User: The target is a DUF3887 domain-containing protein from Ignavibacteriota: MKFFFAFIFLSIVVTANLHAQDNPPKANAPSENLPSTSALPKEIVGMSAEFFKLMMVGNTGEAFQRLLKNSPIGDKPEQTKRLTDQAKRAEDIYGLMKGFERVGSESVAESYIRLRYLALHDKYPMRWIFTFYRSPTKGWITVNVKFDDDSEYFFSKE

The starting minibinder is: MERVVRRLLREARRRRPDLPDEPSVRPVPDFPPPPPPPGAPPGGFSFEISVDDIEIYAPYEYDSDDGETVLAFHFATDDGAYVLVLRKRRR

A model of the two together, with the target as the first chain:
Amino acid sequence: MKFFFAFIFLSIVVTANLHAQDNPPKANAPSENLPSTSALPKEIVGMSAEFFKLMMVGNTGEAFQRLLKNSPIGDKPEQTKRLTDQAKRAEDIYGLMKGFERVGSESVAESYIRLRYLALHDKYPMRWIFTFYRSPTKGWITVNVKFDDDSEYFFSKE
Amino acid sequence: MERVVRRLLREARRRRPDLPDEPSVRPVPDFPPPPPPPGAPPGGFSFEISVDDIEIYAPYEYDSDDGETVLAFHFATDDGAYVLVLRKRRR
Repeated sequence: MKFFFAFIFLSIVVTANLHAQDNPPKANAPSENLPSTSALPKEIVGMSAEFFKLMMVGNTGEAFQRLLKNSPIGDKPEQTKRLTDQAKRAEDIYGLMKGFERVGSESVAESYIRLRYLALHDKYPMRWIFTFYRSPTKGWITVNVKFDDDSEYFFSKE
Repeated sequence: MERVVRRLLREARRRRPDLPDEPSVRPVPDFPPPPPPPGAPPGGFSFEISVDDIEIYAPYEYDSDDGETVLAFHFATDDGAYVLVLRKRRR
């Protein structure tokens, strides 16, 4: 008789988009909002995938330049520099990004969508969260960028 | 400013429910924020930036020379850089 039992090394974390109706002990927690349709706009999926691909080859500045095209964040050199510096500091700690996986999405409306990713570094994963807005005049733009290594948040819907 | 402070207090309560809900918010002179005081333990890494000029940096915790436990959040708004601090005297 033999083994084995293979393992699943699923690297997907799904619970970030929990369908939660009850609030924490404080009854002010918002309801979970998942897109009722399954289709995500190709543009924001493409914007985030292009970002990670540039990050994976070390082109951090270009990655943010393209992600922030037409965004007010991208028009502010000091903010863009601080953002880039923080991402490079993360790479100094955890190594170069080697891969990425989309772990969830949520929306307020069709034109306001958040995508959550797990970035795979040599030493430890990082969570990336992008918030996108479909401007009537500029199309999809990035309005918020967040990344962290807080494992308690890897399972949160934030 | 009020929205970001409320958000940071919510995060602070999640991380350290033992700290009093008596924050201080002070301006700081420069970007990026200064390094933590000596003895502050390394925290997790975090950064966030938004079109409304909000930036939020990783929190840090330390025990001060004055016998206090400190939790601090550096953040920025459209009018400057700040630190939000929660303190608890250890004795």

Where do they meet?

Advisor: Binder residues 45 to 51 run along the target's strand from Val143 to Phe147 and on to Asp149, pairing backbone to backbone. Their side chains reach a helical face that includes Ile73, Leu83, Gln86 and Ala90, with salt bridges on the flanks. Residues numbered above 70 here are the target's, and the lower ones are the binder's. All structures and outcomes come from computer prediction, not experiment.

User: What happens with Phe31Ile and Val51Pro? Phe31 rests against Arg82, while Val51 touches Pro72 and Ile73 and pairs with the Val143 backbone.

Advisor: Predicted affinity decreases sharply, and the model finds no reliable placement for the binder. Proline lacks a backbone NH, so it may break the pairing, though Ile31 could also contribute.

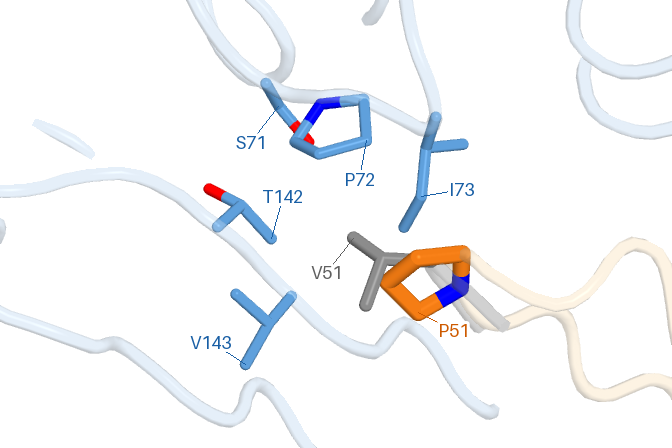
Val51Pro near Pro72, Ile73 and Val143, with the old side chain gray, the new one orange and target residues blue. These views use one predicted model apiece and draw its polar contacts as dashes; the text counts only contacts that most of the models share.

User: And Phe45Met with Phe47Tyr? Phe45 contacts Gln86, Arg89, Ala90, Ile93 and Phe147; Phe47 contacts Arg82, Leu83, Gln86 and Phe147.

Advisor: This variant comes out ahead in the prediction and becomes the parent. Met45 gives up Gln86 and Phe147 but reaches Tyr94, and Tyr47 keeps all but Arg82. Their backbone hydrogen bonds survive, and Ser46 now meets Asp148. Flexible methionine may fit the hydrophobic patch more easily, but the two replacements share the credit.

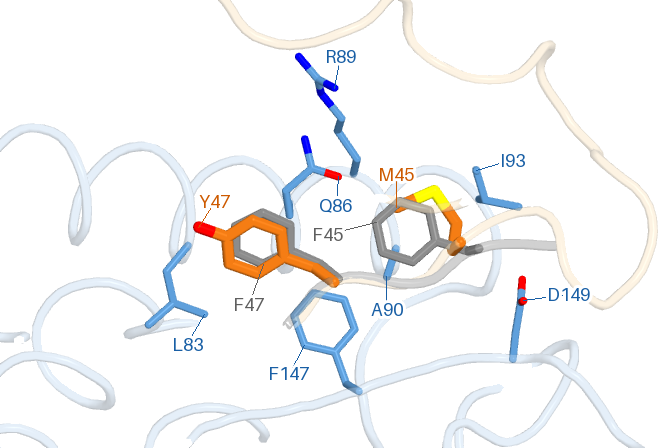
Phe45Met and Phe47Tyr among Leu83, Gln86, Ala90, Ile93 and Phe147.

User: What about Ser46Val, Glu48Phe and Val51Gly? Ser46 touches Asp148, Glu48 hydrogen-bonds to Asn144 beside Lys146, and Val51 covers Pro72, Ile73 and Val143.

Advisor: Computed binding goes down steeply, leaving no trustworthy arrangement. Glycine removes a hydrophobic side chain and phenylalanine removes a polar partner for Asn144, both plausible costs.

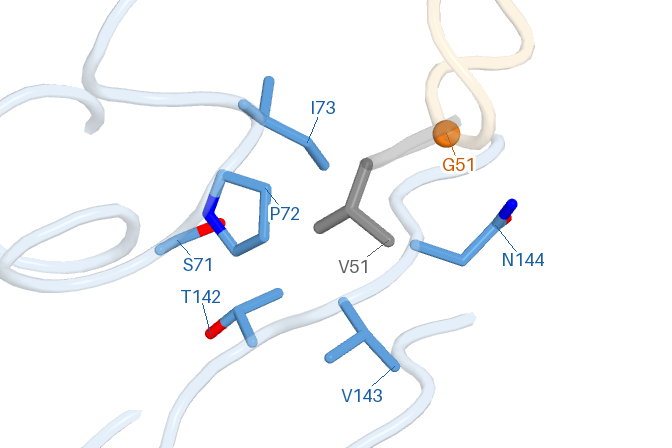
Val51Gly beside Pro72, Ile73 and Val143.

User: How do Pro42Asn and Ile49Asn fare? Pro42 has no lasting contact, whereas Ile49 lies against Ile73, Gln79 and Leu83.

Advisor: They are expected to reduce affinity. Asn42 only grazes the loop around Asp150. Asn49 gains hydrogen bonds to Gln79 but loses Ile73 and the backbone bond to Asn144. Polar bonds seem a poor exchange for hydrophobic contact here.

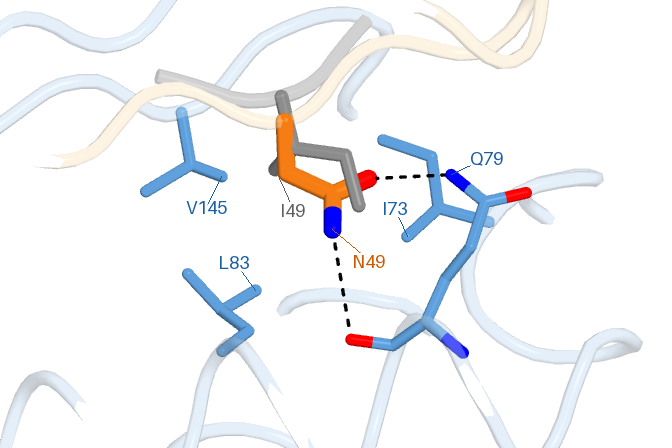
Ile49Asn with Ile73, Gln79, Leu83 and Val145.

User: Suppose Met45Phe comes with Tyr57Arg. Met45 reaches Arg89, Ala90, Ile93 and Tyr94, and Tyr57 leans on Gln86.

Advisor: The variant falls far behind in the prediction. Phe45 loses Tyr94, and Arg57 hardly reaches Gln86. The start already tolerates Phe45, so I suspect the arginine, which replaces a ring with positive charge near a helix bearing Arg82 and Arg89.

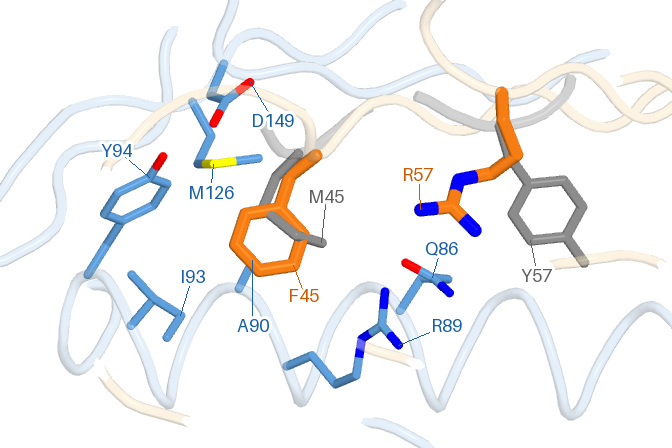
Met45Phe and Tyr57Arg near Gln86, Arg89, Ile93 and Tyr94.

User: What of Glu48Leu, Ile49Met and Glu55Asp? Glu48 bonds to Asn144, Ile49 touches Ile73 and Leu83, and Glu55 forms a salt bridge with Arg82.

Advisor: Predicted affinity decreases greatly, and the binder's position becomes uncertain. Leucine cannot make the side-chain hydrogen bond, methionine lacks isoleucine's strand-favoring branch, and aspartate has less reach. Any of these could matter.

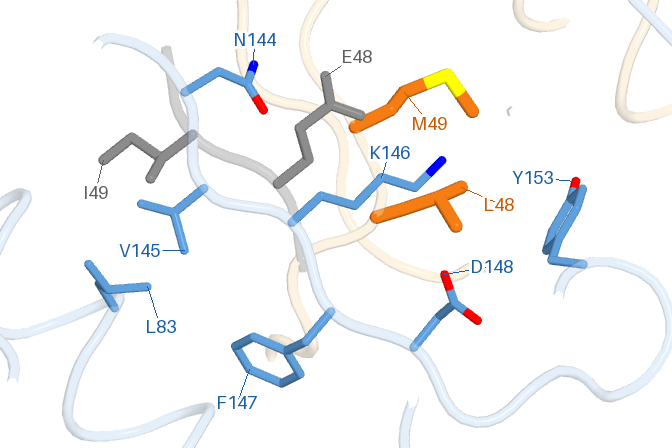
Ile49Met and Glu48Leu, laid onto the parent's pose, near Leu83, Asn144 and Lys146.

User: And Pro32Val, Gly43Ala and Tyr47Ile? Pro32 makes no regular contact, Gly43 skims Asp149, and Tyr47 sits against Leu83, Gln86 and Phe147.

Advisor: Computed binding drops a long way. Val32 stays clear and Ala43 brushes Arg89. Ile47 keeps the tyrosine's partners and adds Arg82, yet Ile49 loses its bond to Asn144, Asp53 its bond to Gln79, and Tyr57 its contact with Gln86. The ring may support the surrounding fit, although the loop replacements cloud that reading.

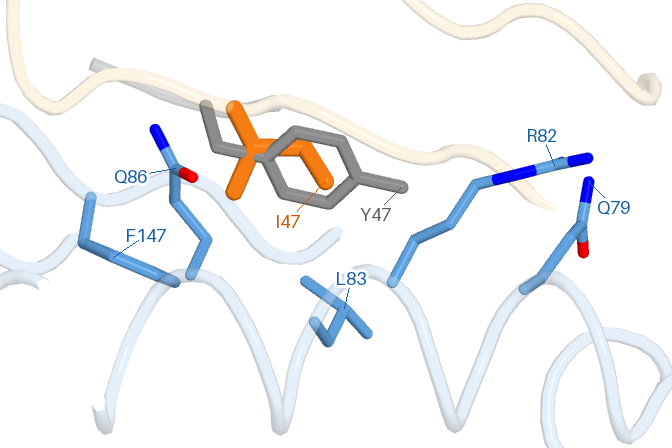
Tyr47Ile among Arg82, Leu83, Gln86 and Phe147.

User: What do Met45Ser and Glu55Asp do? Met45 occupies the patch at Ala90, Ile93 and Tyr94, and Glu55 pairs with Arg82.

Advisor: They are expected to reduce affinity severely, and no dependable complex emerges. Serine is probably too small and polar to cover that patch. Asp55 also appears in an earlier unplaced variant, so it remains a suspect.

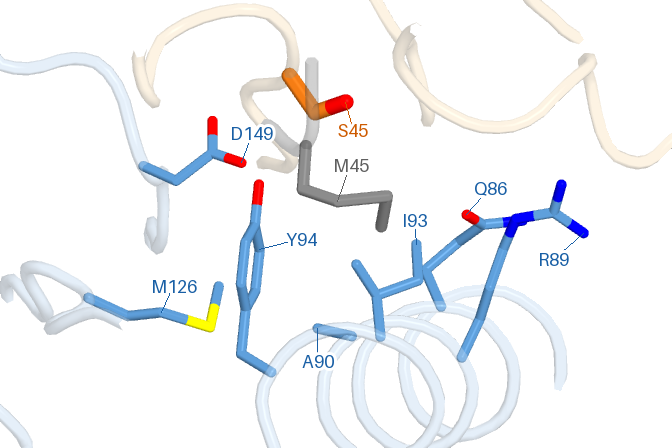
Met45Ser facing Arg89, Ala90, Ile93 and Tyr94.

User: How about Arg14Lys, Asp30Asn and Glu48Lys? In the parent, Arg14 engages Glu152 and Tyr153, Asp30 has no consistent partner, and Glu48 lies by Asn144 and Lys146.

Advisor: This one comes out far behind in the prediction, without a credible docking position. Lys48 would put positive charge beside Lys146, making repulsion a plausible cause.

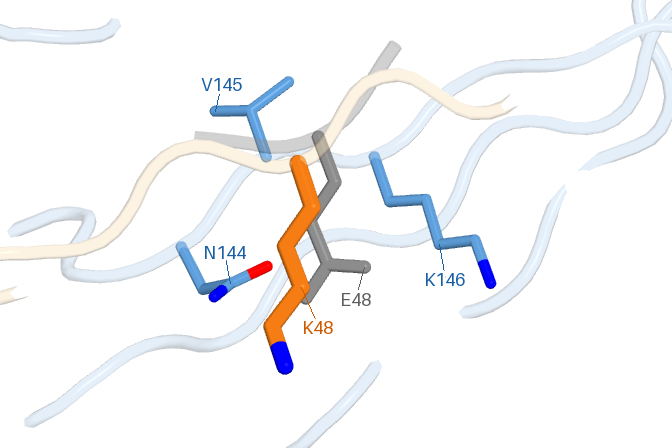
Glu48Lys beside Asn144, Val145 and Lys146.

User: And Ser50Phe with Asp53Gly? Ser50 hydrogen-bonds to Asn144, while Asp53 forms a salt bridge with Lys76 and a hydrogen bond with Gln79.

Advisor: Computed binding goes down. Phe50 makes only glancing contacts, and Gly53 holds Gln79 through its backbone but loses Lys76. Farther off, Arg14 loses its hydrogen bond to Tyr153. The ring apparently offers too little to repay the missing polar interactions.

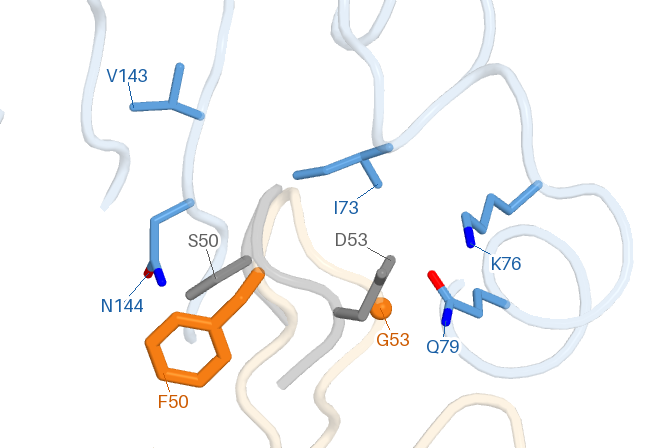
Ser50Phe and Asp53Gly near Lys76, Gln79 and Asn144.

User: What follows from Arg15Met, Gly43Leu and Tyr47Lys? Arg15 pairs with Asp150, Gly43 lightly touches Asp149, and Tyr47 contacts Leu83, Gln86 and Phe147.

Advisor: Predicted affinity decreases heavily, and the model cannot settle on a complex. Lysine would bring charge into a largely hydrophobic spot near Arg82, while Met15 cannot form a salt bridge. Their separate costs are unknown.

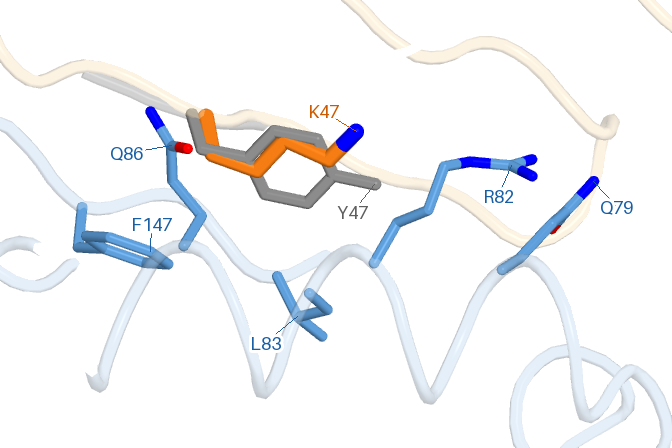
Tyr47Lys near Arg82, Leu83 and Phe147.

User: Consider Arg10Tyr, Ser46Phe and Asp53Asn. Arg10 has no stable contact, Ser46 meets Asp148, and Asp53 bonds to Lys76 and Gln79.

Advisor: The prediction puts this variant far behind. Tyr10 stays off the target, and Phe46 spreads across Lys146 and Asp148. Asn53 still hydrogen-bonds to Lys76 but loses the salt bridge and Gln79. The missing charge, or a bulky ring between charged residues, may be responsible.

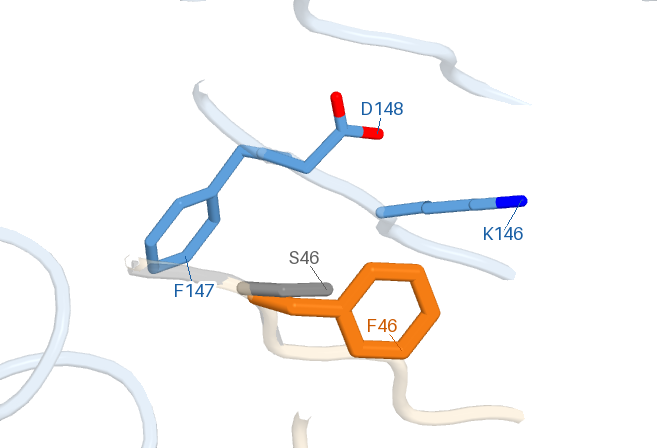
Ser46Phe alongside Lys146, Phe147 and Asp148.

User: What about Arg15His, Gly43Tyr and Met45Phe? The old residues pair with Asp150, skim Asp149 and span Arg89 to Tyr94, respectively.

Advisor: This combination is expected to reduce affinity. Phe45 keeps methionine's neighbors but loses the backbone hydrogen bonds to Asp149, and Tyr43 merely grazes Arg89. His15 gives up the Asp150 salt bridge, and Arg14 its bond to Tyr153. That end of the interface probably loosens.

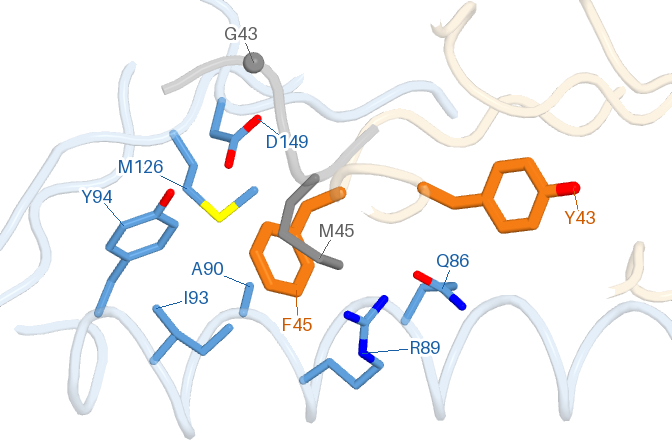
Met45Phe and Gly43Tyr near Arg89, Tyr94 and Asp149.

User: And Arg6Glu, Pro35Glu and Ser46Gly? Neither Arg6 nor Pro35 has a persistent target contact, and Ser46 touches Asp148.

Advisor: Predicted affinity increases greatly, making this the new parent. Both glutamates stay off the target, and Gly46 only brushes Gln86, Phe147 and Asp148. Tyr47 gains Arg82 and Glu55 gains Gln79, while Arg14 loses its hydrogen bond to Tyr153. These contacts do not readily explain so large a gain. Glycine may let the strand settle, or added negative charge may suit the site's basic residues.

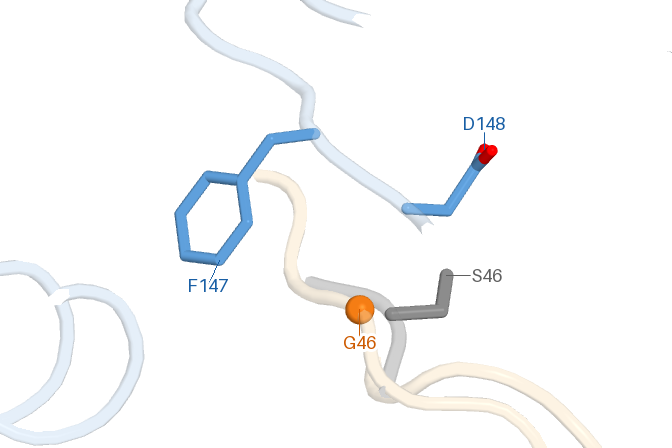
Ser46Gly next to Phe147 and Asp148.

User: What if Met45Phe, Gly46Ser and Tyr47Phe restore the starting residues there? Met45 now touches Arg89, Ala90, Tyr94 and Asp149, Gly46 makes faint contacts, and Tyr47 meets Arg82, Leu83, Gln86 and Phe147.

Advisor: Computed binding goes down. Phe45 contacts Gln86, Met126 and Phe147 but loses Tyr94, Ser46 returns to Asp148, and Phe47 loses Arg82. The Arg15 salt bridge also disappears. Since Glu6 and Glu35 remain, the parent's residues 45 to 47 evidently help as a group.

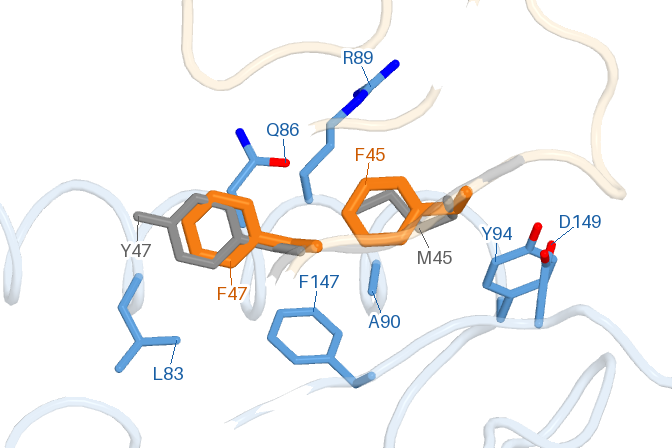
Met45Phe and Tyr47Phe among Leu83, Gln86, Tyr94 and Phe147.

User: How do Arg14Trp, Met45Ile and Ile49Trp compare? Arg14 rests on Tyr153, Met45 bonds to Asp149 through its backbone and reaches Tyr94, and Ile49 contacts Ile73, Gln79 and Leu83.

Advisor: They come out behind in the prediction. Trp14 adds Ser156, and Trp49 adds Lys76 and Thr80 but loses the backbone bond to Asn144. Ile45 touches Ala90, Ile93 and Tyr94 yet loses Arg89 and its Asp149 bonds. The extra bulk seems not to compensate for disturbed backbone pairing.

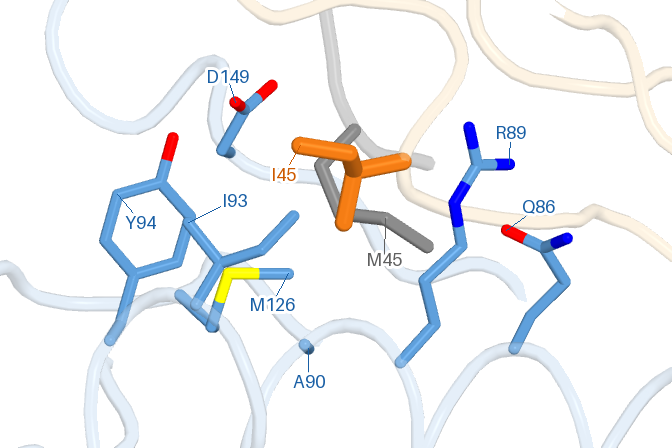
Met45Ile near Ala90, Ile93, Tyr94 and Asp149.

User: Which design is best overall?

Advisor: The one carrying Arg6Glu, Pro35Glu, Phe45Met, Ser46Gly and Phe47Tyr. Its predicted affinity is far above the start's, and its interface is modelled with confidence. Its sequence is: MERVVERLLREARRRRPDLPDEPSVRPVPDFPPPEPPPGAPPGGMGYEISVDDIEIYAPYEYDSDDGETVLAFHFATDDGAYVLVLRKRRR

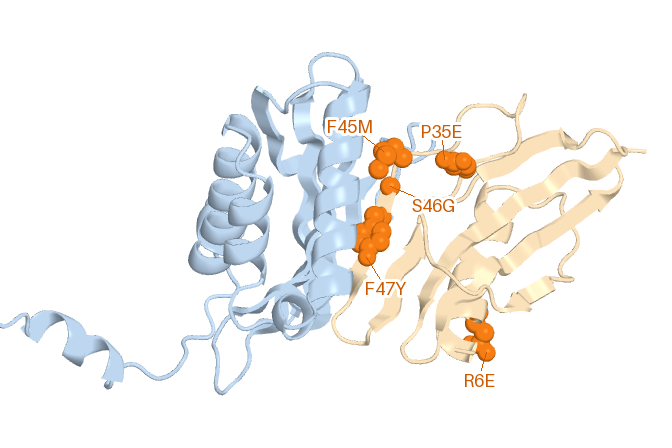
The whole final complex, with the target pale blue, the binder pale orange and side chains that differ from the start as orange spheres.

User: So what does this target want from a binder?

Advisor: The predictions favor a strand whose residues 45, 47, 49 and 51 keep their backbone bonds to Asp149, Phe147, Val145 and Val143. Their side chains should be largely hydrophobic: flexible methionine at 45 toward Ala90 and Tyr94, an aromatic ring at 47 against Leu83 and Phe147, and compact branched residues at 49 and 51 beside Ile73. The best design also has glycine at 46 and tyrosine at 57 against Gln86.

Around that core, they favor matched polar partners: Glu48 and Ser50 at Asn144, Asp53 at Lys76, Glu55 at Arg82 and Arg15 at Asp150.

Avoid proline or glycine at 51, polar or charged replacements at 45 and 49, positive charge at 47, 48 or 57, and bulk that gains contacts at the expense of hydrogen bonds. Because every variant combines replacements, each single-position preference remains an inference.